# Designing a nanobody against a YgiT-type zinc finger

The target is a YgiT-type zinc finger from *Thermodesulfatator indicus*.

Target sequence: MKLTCPLCGGQMSERKIDYEFRKKDKYIVVKNVPAFVCVECGEQYFEPEVVEKILNSDIEKEGRRVTCLEEVEVNYAAL

Starting nanobody, numbered sequentially along the chain: QVQLVESGGGLVQSGDSLRLSCTASGRILYFYDVGWYRQAPGKRRELVADISMLGKTNYADSVKGRFTISRDNTKDTVYLQMNSLKPEDTAVYYCNADNPLLGRDYWGKGTQVTVSS

Predicted complex (target, then binder):
């Protein structure tokens, strides 16, 4: 499939990436998501089936809780 | 650089039809949810219709039954068929392409639609 990056016109490479997002008080990482990634600018694109799977799945039921990173919050004004 | 280009706008009379097109180079629209928005002078930009990557459509109540959004990924184009146009449909119409997992979106320059009575 000949795909060029919609953003910059660069060639795209198929690879697996981690997709991260927040939901309420949880930080969620979906591992090994199939993606097209532009080799020039790094922009990531997902096929419709992949998007549907992530958005419509019960991620909390299918995932496992892990302990990894500390969250630190600071107000810009305090810097 | 990706560019969304709207076309098909113009001046028409109440009751007429127009078809707007949003095109892009490459296969940009395949990877995006696409929406049509409009902005009349002095008003906020509002959603008119959108179509997901999988073809699910949604319409503002003010246009439901009169407007139809569709996509043709072989032409990298999204259409807005506007029937039974009213003066209150007068606005600049913008195409928006949204990468749903990343929350990144792009806007076209807009096309003017003017409906006279």
């Amino acid at each position: 499939m000949k795909l060029t990056c919609p953003l910059c016109g660069g060639q795209m490479s198929e690879r697996k990436i981690d997709y991260e997002f927040r939901k309420k008080d949880k930080y969620i990482v979906v591992k090994n998501v199939p993606a097209f990634v532009c080799v020039e600018c790094g922009e990531q694109y997902f096929e419709p089936e992949v998007v549907e799977k992530i958005l419509n799945s019960d991620i909390e039921k299918e995932g496992r809780r892990v302990t990894c990173l500390e969250e630190v919050e600071v107000n810009y004004a305090a810097l | 650089q990706v560019q969304l280009v709207e076309s098909g706008g113009g001046l028409v009379q109440s009751g007429d039809s127009l078809r707007l097109s949003c095109t892009a180079s490459g296969r940009i629209l395949y990877f995006y949810d696409v929406g049509w928005y409009r902005q009349a002078p002095g008003k906020r930009r509002e959603l008119v219709a959108d179509i997901s990557m999988l073809g699910k459509t949604n319409y503002a109540d003010s246009v439901k039954g009169r407007f139809t959004i569709s996509r043709d990924n072989t032409k990298d184009t999204v259409y807005l068929q506007m029937n039974s146009l009213k003066p209150e449909d007068t606005a600049v119409y913008y195409c928006n392409a949204d990468n749903p997992l990343l929350g990144r979106d792009y806007w076209g320059k807009g096309t003017q639609v003017t409906v006279s009575s």

Every structure and outcome here is a computational prediction, and none has been checked by experiment.

## 1. Position 32

The first substitution is Y to K at position 32, in the binder's CDR1. The predicted verdict is a loss. A flexible cation replaces an aromatic ring, but neither version has a reliable placement on the target, so contacts cannot explain the result.

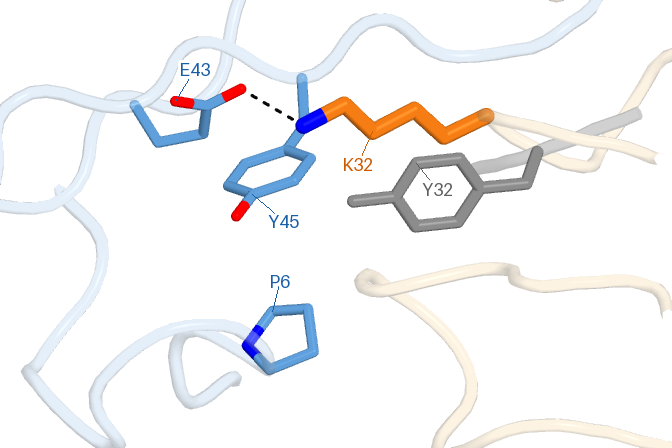
Y to K at 32 near target P6, E43 and Y45, with the old side chain gray, the new one orange and target residues blue. Only one of the repeated predictions is pictured each time, with dashes for its possible hydrogen bonds; some don't hold up in repeat predictions, and the text doesn't count them.

## 2. Positions 30, 31 and 99

With Y to A at position 30 and F to K at 31 in CDR1, plus N to T at 99 in CDR3, interaction is predicted to be disfavoured. Two aromatic rings disappear, though the binding mode remains too uncertain to say what they did.

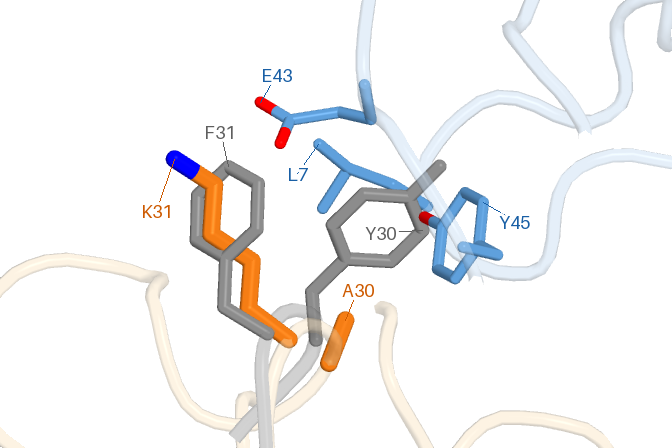
F to K at 31 and Y to A at 30, with target L7, E43 and Y45.

## 3. Positions 100 and 106

As a result of P to E at position 100 and Y to W at 106, both in CDR3, expected affinity decreases. The loop trades a rigid residue for an acid and gains a larger ring, again without dependable contacts to interpret.

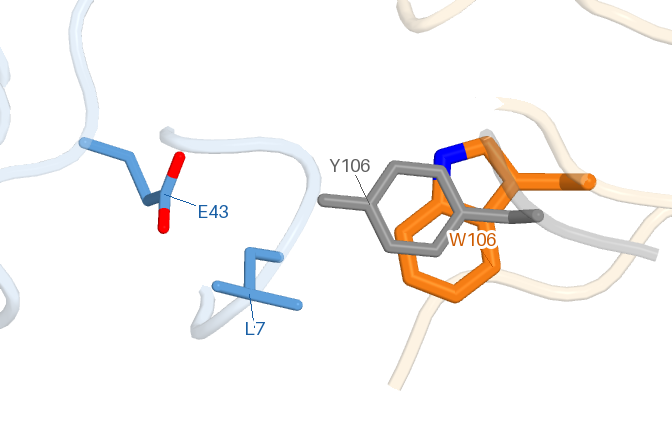
Y to W at 106, with target L7 and E43.

## 4. Position 101

Relative to the working design, still the starting sequence, L to Y at position 101 in CDR3 makes the modelled interaction weaker. Adding this ring alone leaves the placement unresolved.

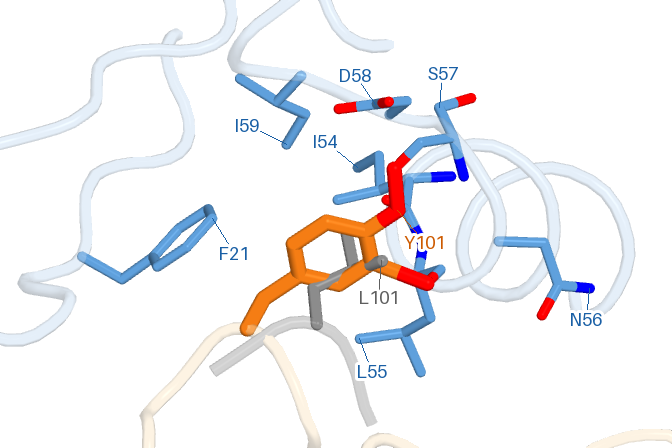
L to Y at 101, with target residues including F21, I54 and L55.

## 5. Positions 30, 32 and 101

This step combines Y to R at position 30, Y to F at 32 and L to Y at 101. The predicted verdict is a gain, and all three are carried forward.

A credible complex now emerges. Binder R30 forms a salt bridge with target E47 and lies against P48. Binder F32 rests on target P6, while binder Y101 meets target Y19, F46 and V51. Charge pairs with opposite charge, and rings find largely nonpolar partners. Since Y101 alone was unfavourable, any benefit from it seems to depend on the CDR1 substitutions.

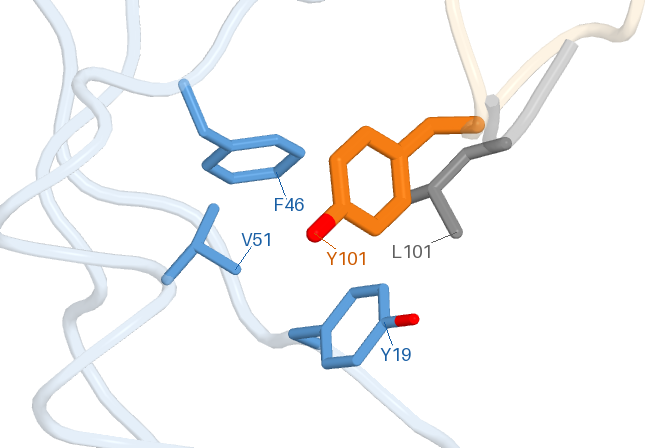
L to Y at 101, with target Y19, F46 and V51.

## 6. Positions 27 and 104

Under R to Y at position 27 in CDR1 and R to E at 104 in CDR3, interaction is predicted to be strongly disfavoured. In the working design, R27 lies against target M1 and hydrogen-bonds to its backbone, while R104 contacts target L7 and forms a salt bridge with E43. The variant has no reliable placement. Putting an acid opposite E43 is a plausible cause, though the two substitutions cannot be separated.

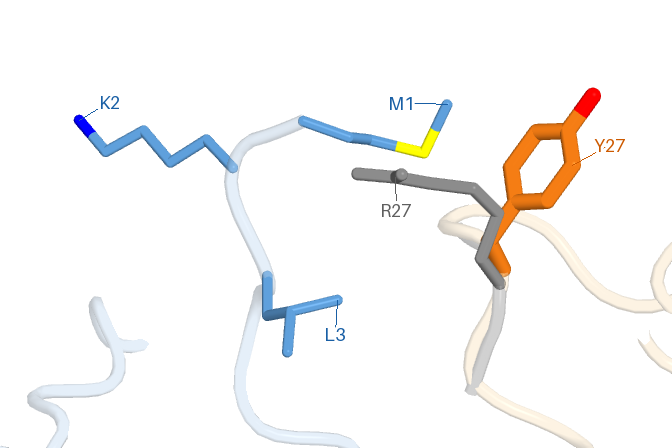
R to Y at 27, with target M1, K2 and L3.

## 7. Positions 28, 53 and 101

Following I to F at position 28, M to S at 53 and Y to L at 101, expected affinity decreases. Binder I28 in CDR1 sits on target P6, M53 in CDR2 on P48, and Y101 on Y19, F46 and V51. Enlarging the first and shrinking the others may spoil this nonpolar fit, and the docking becomes uncertain.

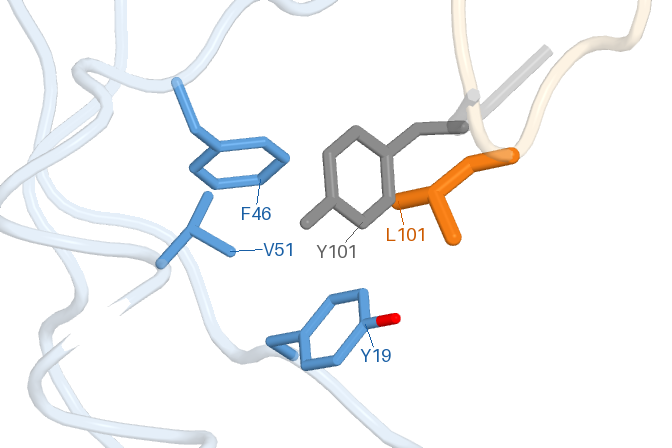
Y to L at 101, overlaid on the earlier complex beside target Y19, F46 and V51.

## 8. Positions 30 and 31

Compared with the working design, R to K at position 30 and F to D at 31 make the modelled interaction much weaker. Binder F31 nestles among target F36, Y45, F46 and E47, a mostly aromatic patch whose one acid should make aspartate especially unwelcome. K30 keeps the charge that paired with E47, but no dependable complex remains to show whether it can stand in for arginine.

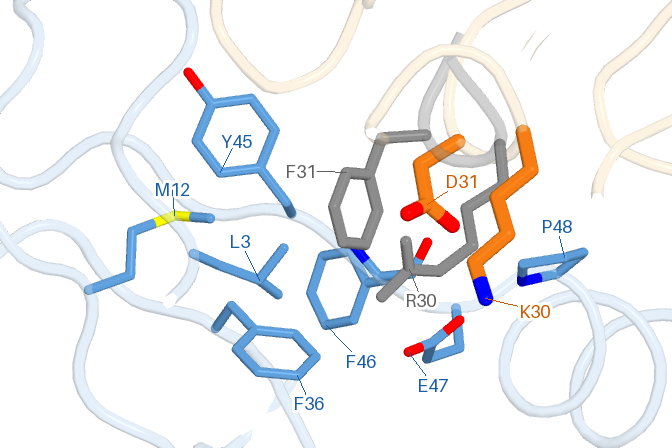
F to D at 31 and R to K at 30, overlaid beside target residues including F36, Y45, F46 and E47.

## 9. Positions 26, 32 and 99

The substitutions are G to R at position 26 in CDR1, F to E at 32 and N to D at 99. The predicted verdict is a large loss. Binder G26 only grazes target L3, F32 covers P6, and N99 lightly brushes E43, Q44 and Y45. The variant cannot be placed with confidence, perhaps because one new acid faces a proline and the other approaches a glutamate.

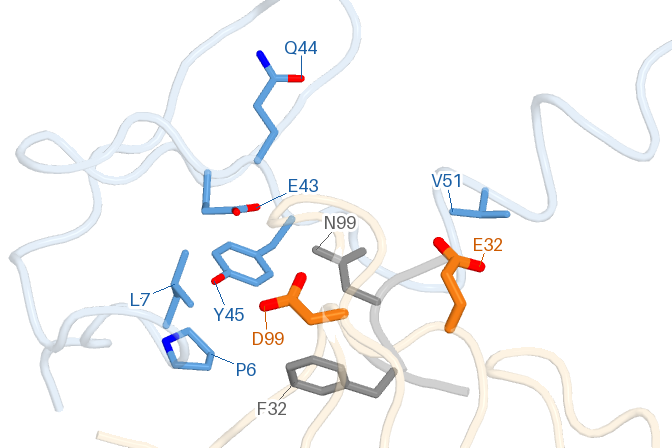
N to D at 99 and F to E at 32, overlaid beside target residues including P6, E43, Q44 and Y45.

## 10. Position 31

With F to L at position 31 alone, interaction is predicted to be strongly disfavoured. The well-defined fit against target F36, Y45, F46 and E47 gives way to an uncertain arrangement. Leucine is also hydrophobic, so this patch probably needs the size and flat face of a ring.

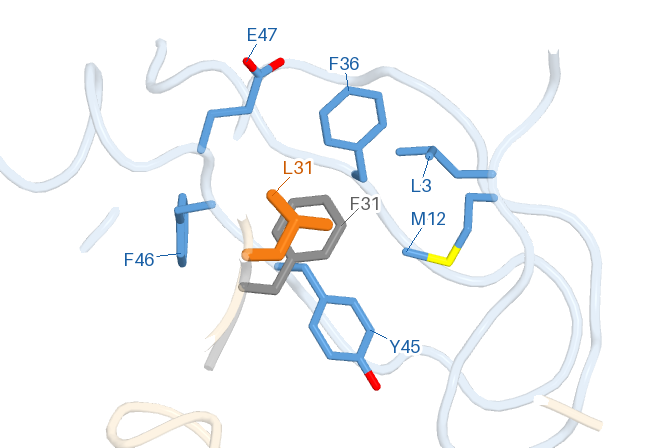
F to L at 31, with target residues including F36, Y45, F46 and E47.

## 11. Positions 102 and 106

As a result of L to G at position 102 and Y to V at 106, both in CDR3, expected affinity increases greatly. The pair enters the working design.

Binder L102 pressed against target E43, whereas glycine only skims E43 and Q44. V106 likewise touches target L7 more lightly than tyrosine did. Elsewhere, binder Q1 now rests on L7 and N99 on Y45. Removing bulk may let these neighbours settle closer, though neither substitution can be credited individually.

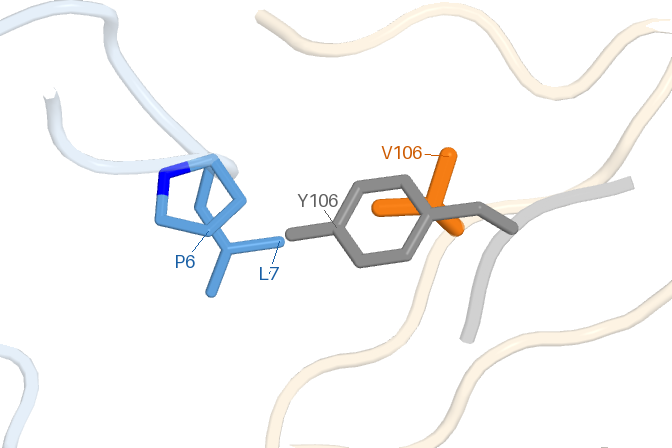
Y to V at 106, with target P6 and L7.

## 12. Positions 30 and 102

Relative to the working design, R to N at position 30 and G to P at 102 make the modelled interaction much weaker. Neutral asparagine cannot form R30's salt bridge with target E47, and proline restricts the backbone beside target E43 and Q44. Either could explain why the placement becomes unreliable.

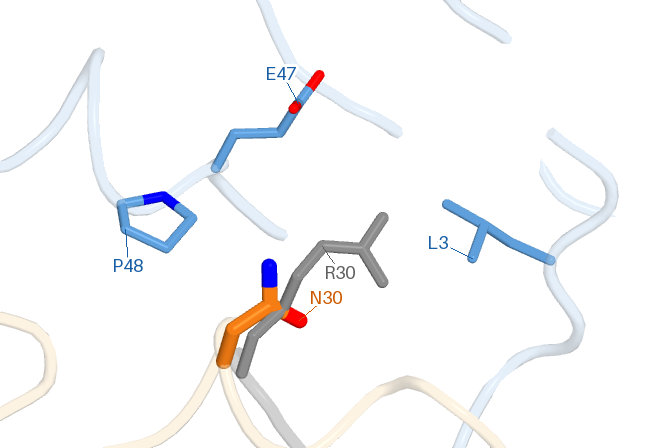
R to N at 30, with target L3, E47 and P48.

## 13. Positions 28, 31 and 32

This step makes I to L at position 28, F to L at 31 and F to G at 32. The predicted verdict is a large loss. Binder I28 contacts target P6, F32 spans P6 and Y45, and F31 now reaches L3 as well as its aromatic patch. With both rings gone, no clear binding mode survives. L31 was already costly alone, so we learn little about the other two.

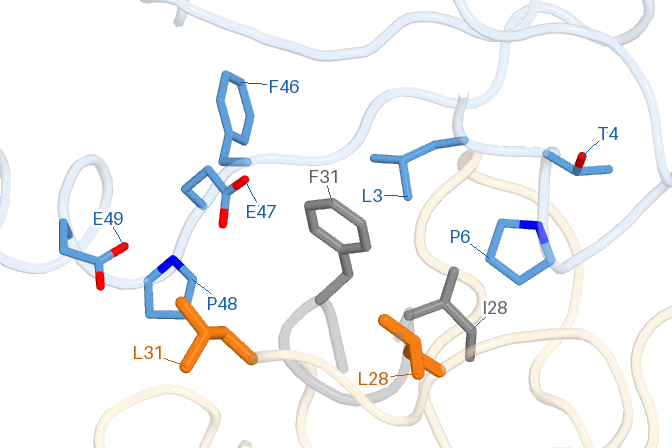
F to L at 31 and I to L at 28, overlaid beside target residues including L3, P6 and F46.

## 14. Position 102

Under G to S at position 102, interaction is predicted to be favoured, and serine is kept. Where glycine barely reached target E43 and Q44, serine forms a hydrogen bond to E43. A small hydroxyl-bearing side chain probably suits this acid because it adds a polar partner with little bulk. Nearby, binder Y101 gains contact with target Q44 and gives up V51.

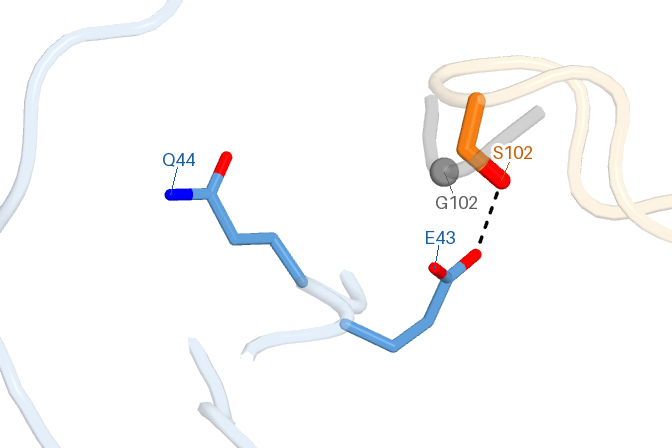
G to S at 102, with target E43 and Q44.

## 15. Positions 31 and 99

Following F to L at position 31 and N to F at 99, expected affinity decreases sharply. In the working design, N99 hydrogen-bonds to target E43 and the backbone of Q44 while resting on Y45. A phenylalanine side chain cannot make such bonds. However, losing the F31 ring could by itself account for the poorly defined complex.

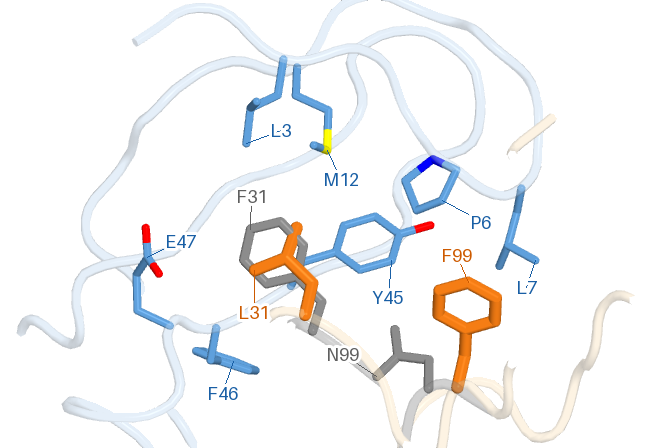
F to L at 31 and N to F at 99, with target residues including L3, Y45 and F46.

## 16. Positions 27 and 54

Compared with the working design, R to M at position 27 and L to K at 54 in CDR2 make the modelled interaction much weaker. Binder R27 lies on target M1, and L54 on P48 and E52 in a helix. Lysine might be expected to pair with E52, yet no trustworthy placement results. Leucine's nonpolar packing may matter more, or losing R27 may be responsible.

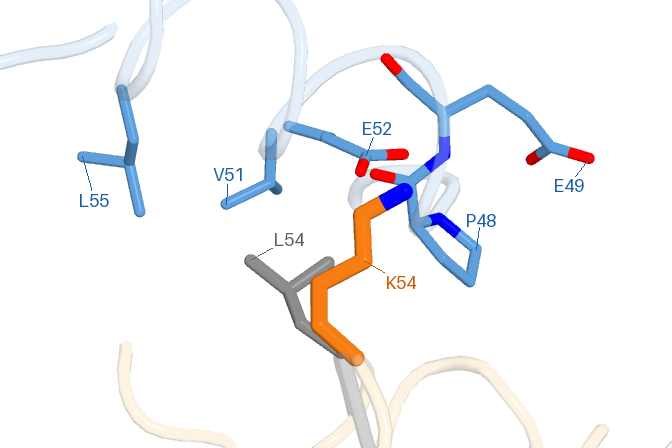
L to K at 54, overlaid beside target residues including P48, V51 and E52.

## 17. Positions 27, 99 and 102

The substitutions are R to P at position 27, N to R at 99 and S to T at 102. The predicted verdict is a large loss.

Here the new contacts can be read. Binder R99 forms a salt bridge with target E43 and keeps the Q44 backbone bond and Y45 packing. However, T102 loses serine's hydrogen bond to E43, and P27 leaves M1, merely grazing L3. Binder F32, M53 and Y101 also lose contact with target Y45, V51 and Y19, respectively. The new salt bridge apparently cannot offset this wider loosening.

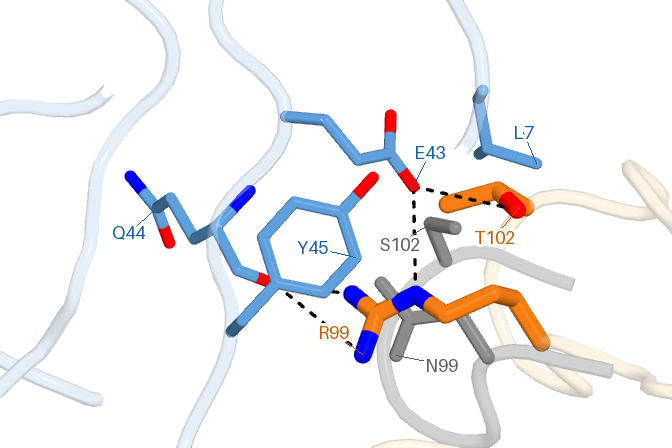
N to R at 99 and S to T at 102, with target L7, E43, Q44 and Y45.

## 18. Positions 99 and 104

With N to E at position 99 and R to G at 104, interaction is predicted to be strongly disfavoured, and the docking is uncertain. Glycine removes R104's contact with target L7 and its salt bridge to E43, while glutamate replaces N99's hydrogen-bond donor with a negative charge. Together they probably turn attraction to E43 into repulsion.

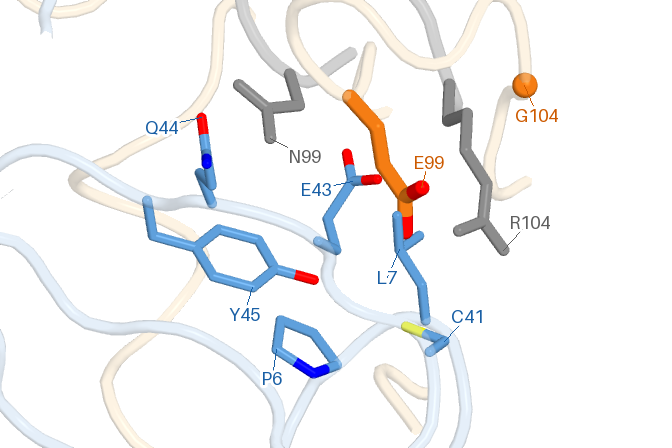
N to E at 99 and R to G at 104, overlaid beside target residues including L7, E43, Q44 and Y45.

## What the predictions favour

The best design comes from step 14 and carries R30, F32, Y101, S102 and V106. It has a confidently modelled interface and is predicted to bind far better than the start.

Final sequence: QVQLVESGGGLVQSGDSLRLSCTASGRILRFFDVGWYRQAPGKRRELVADISMLGKTNYADSVKGRFTISRDNTKDTVYLQMNSLKPEDTAVYYCNADNPYSGRDVWGKGTQVTVSS

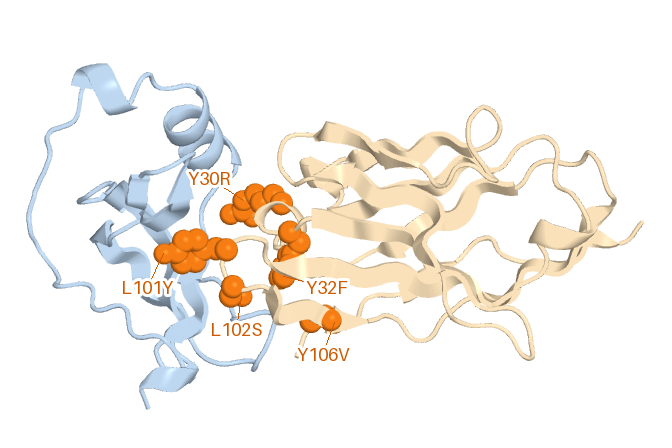
The final complex, with the target pale blue, the binder pale orange and side chains that differ from the start as orange spheres.

The predictions favour aromatic rings against the target's aromatic and nonpolar surface. The clearest case is binder F31, against target L3, F36, Y45 and F46, where even leucine falls short. Binder F32 covers target P6 and Y45, and Y101 meets Y19, Q44 and F46. Nonpolar I28, M53 and L54 extend the packing over target P6, P48 and V51, and R27 rests on M1.

The target's acids appear to want cations and hydrogen-bond donors: binder R30 for E47, and N99, S102 and R104 for E43. Small side chains at 102 and 106 are favoured as a pair, with serine preferred to glycine at 102.

The predictions argue against removing the ring at 31. More tentatively, because these substitutions come only in combinations, they discourage acids at 31, 32, 99 or 104 and replacing the arginines at 27, 30 or 104.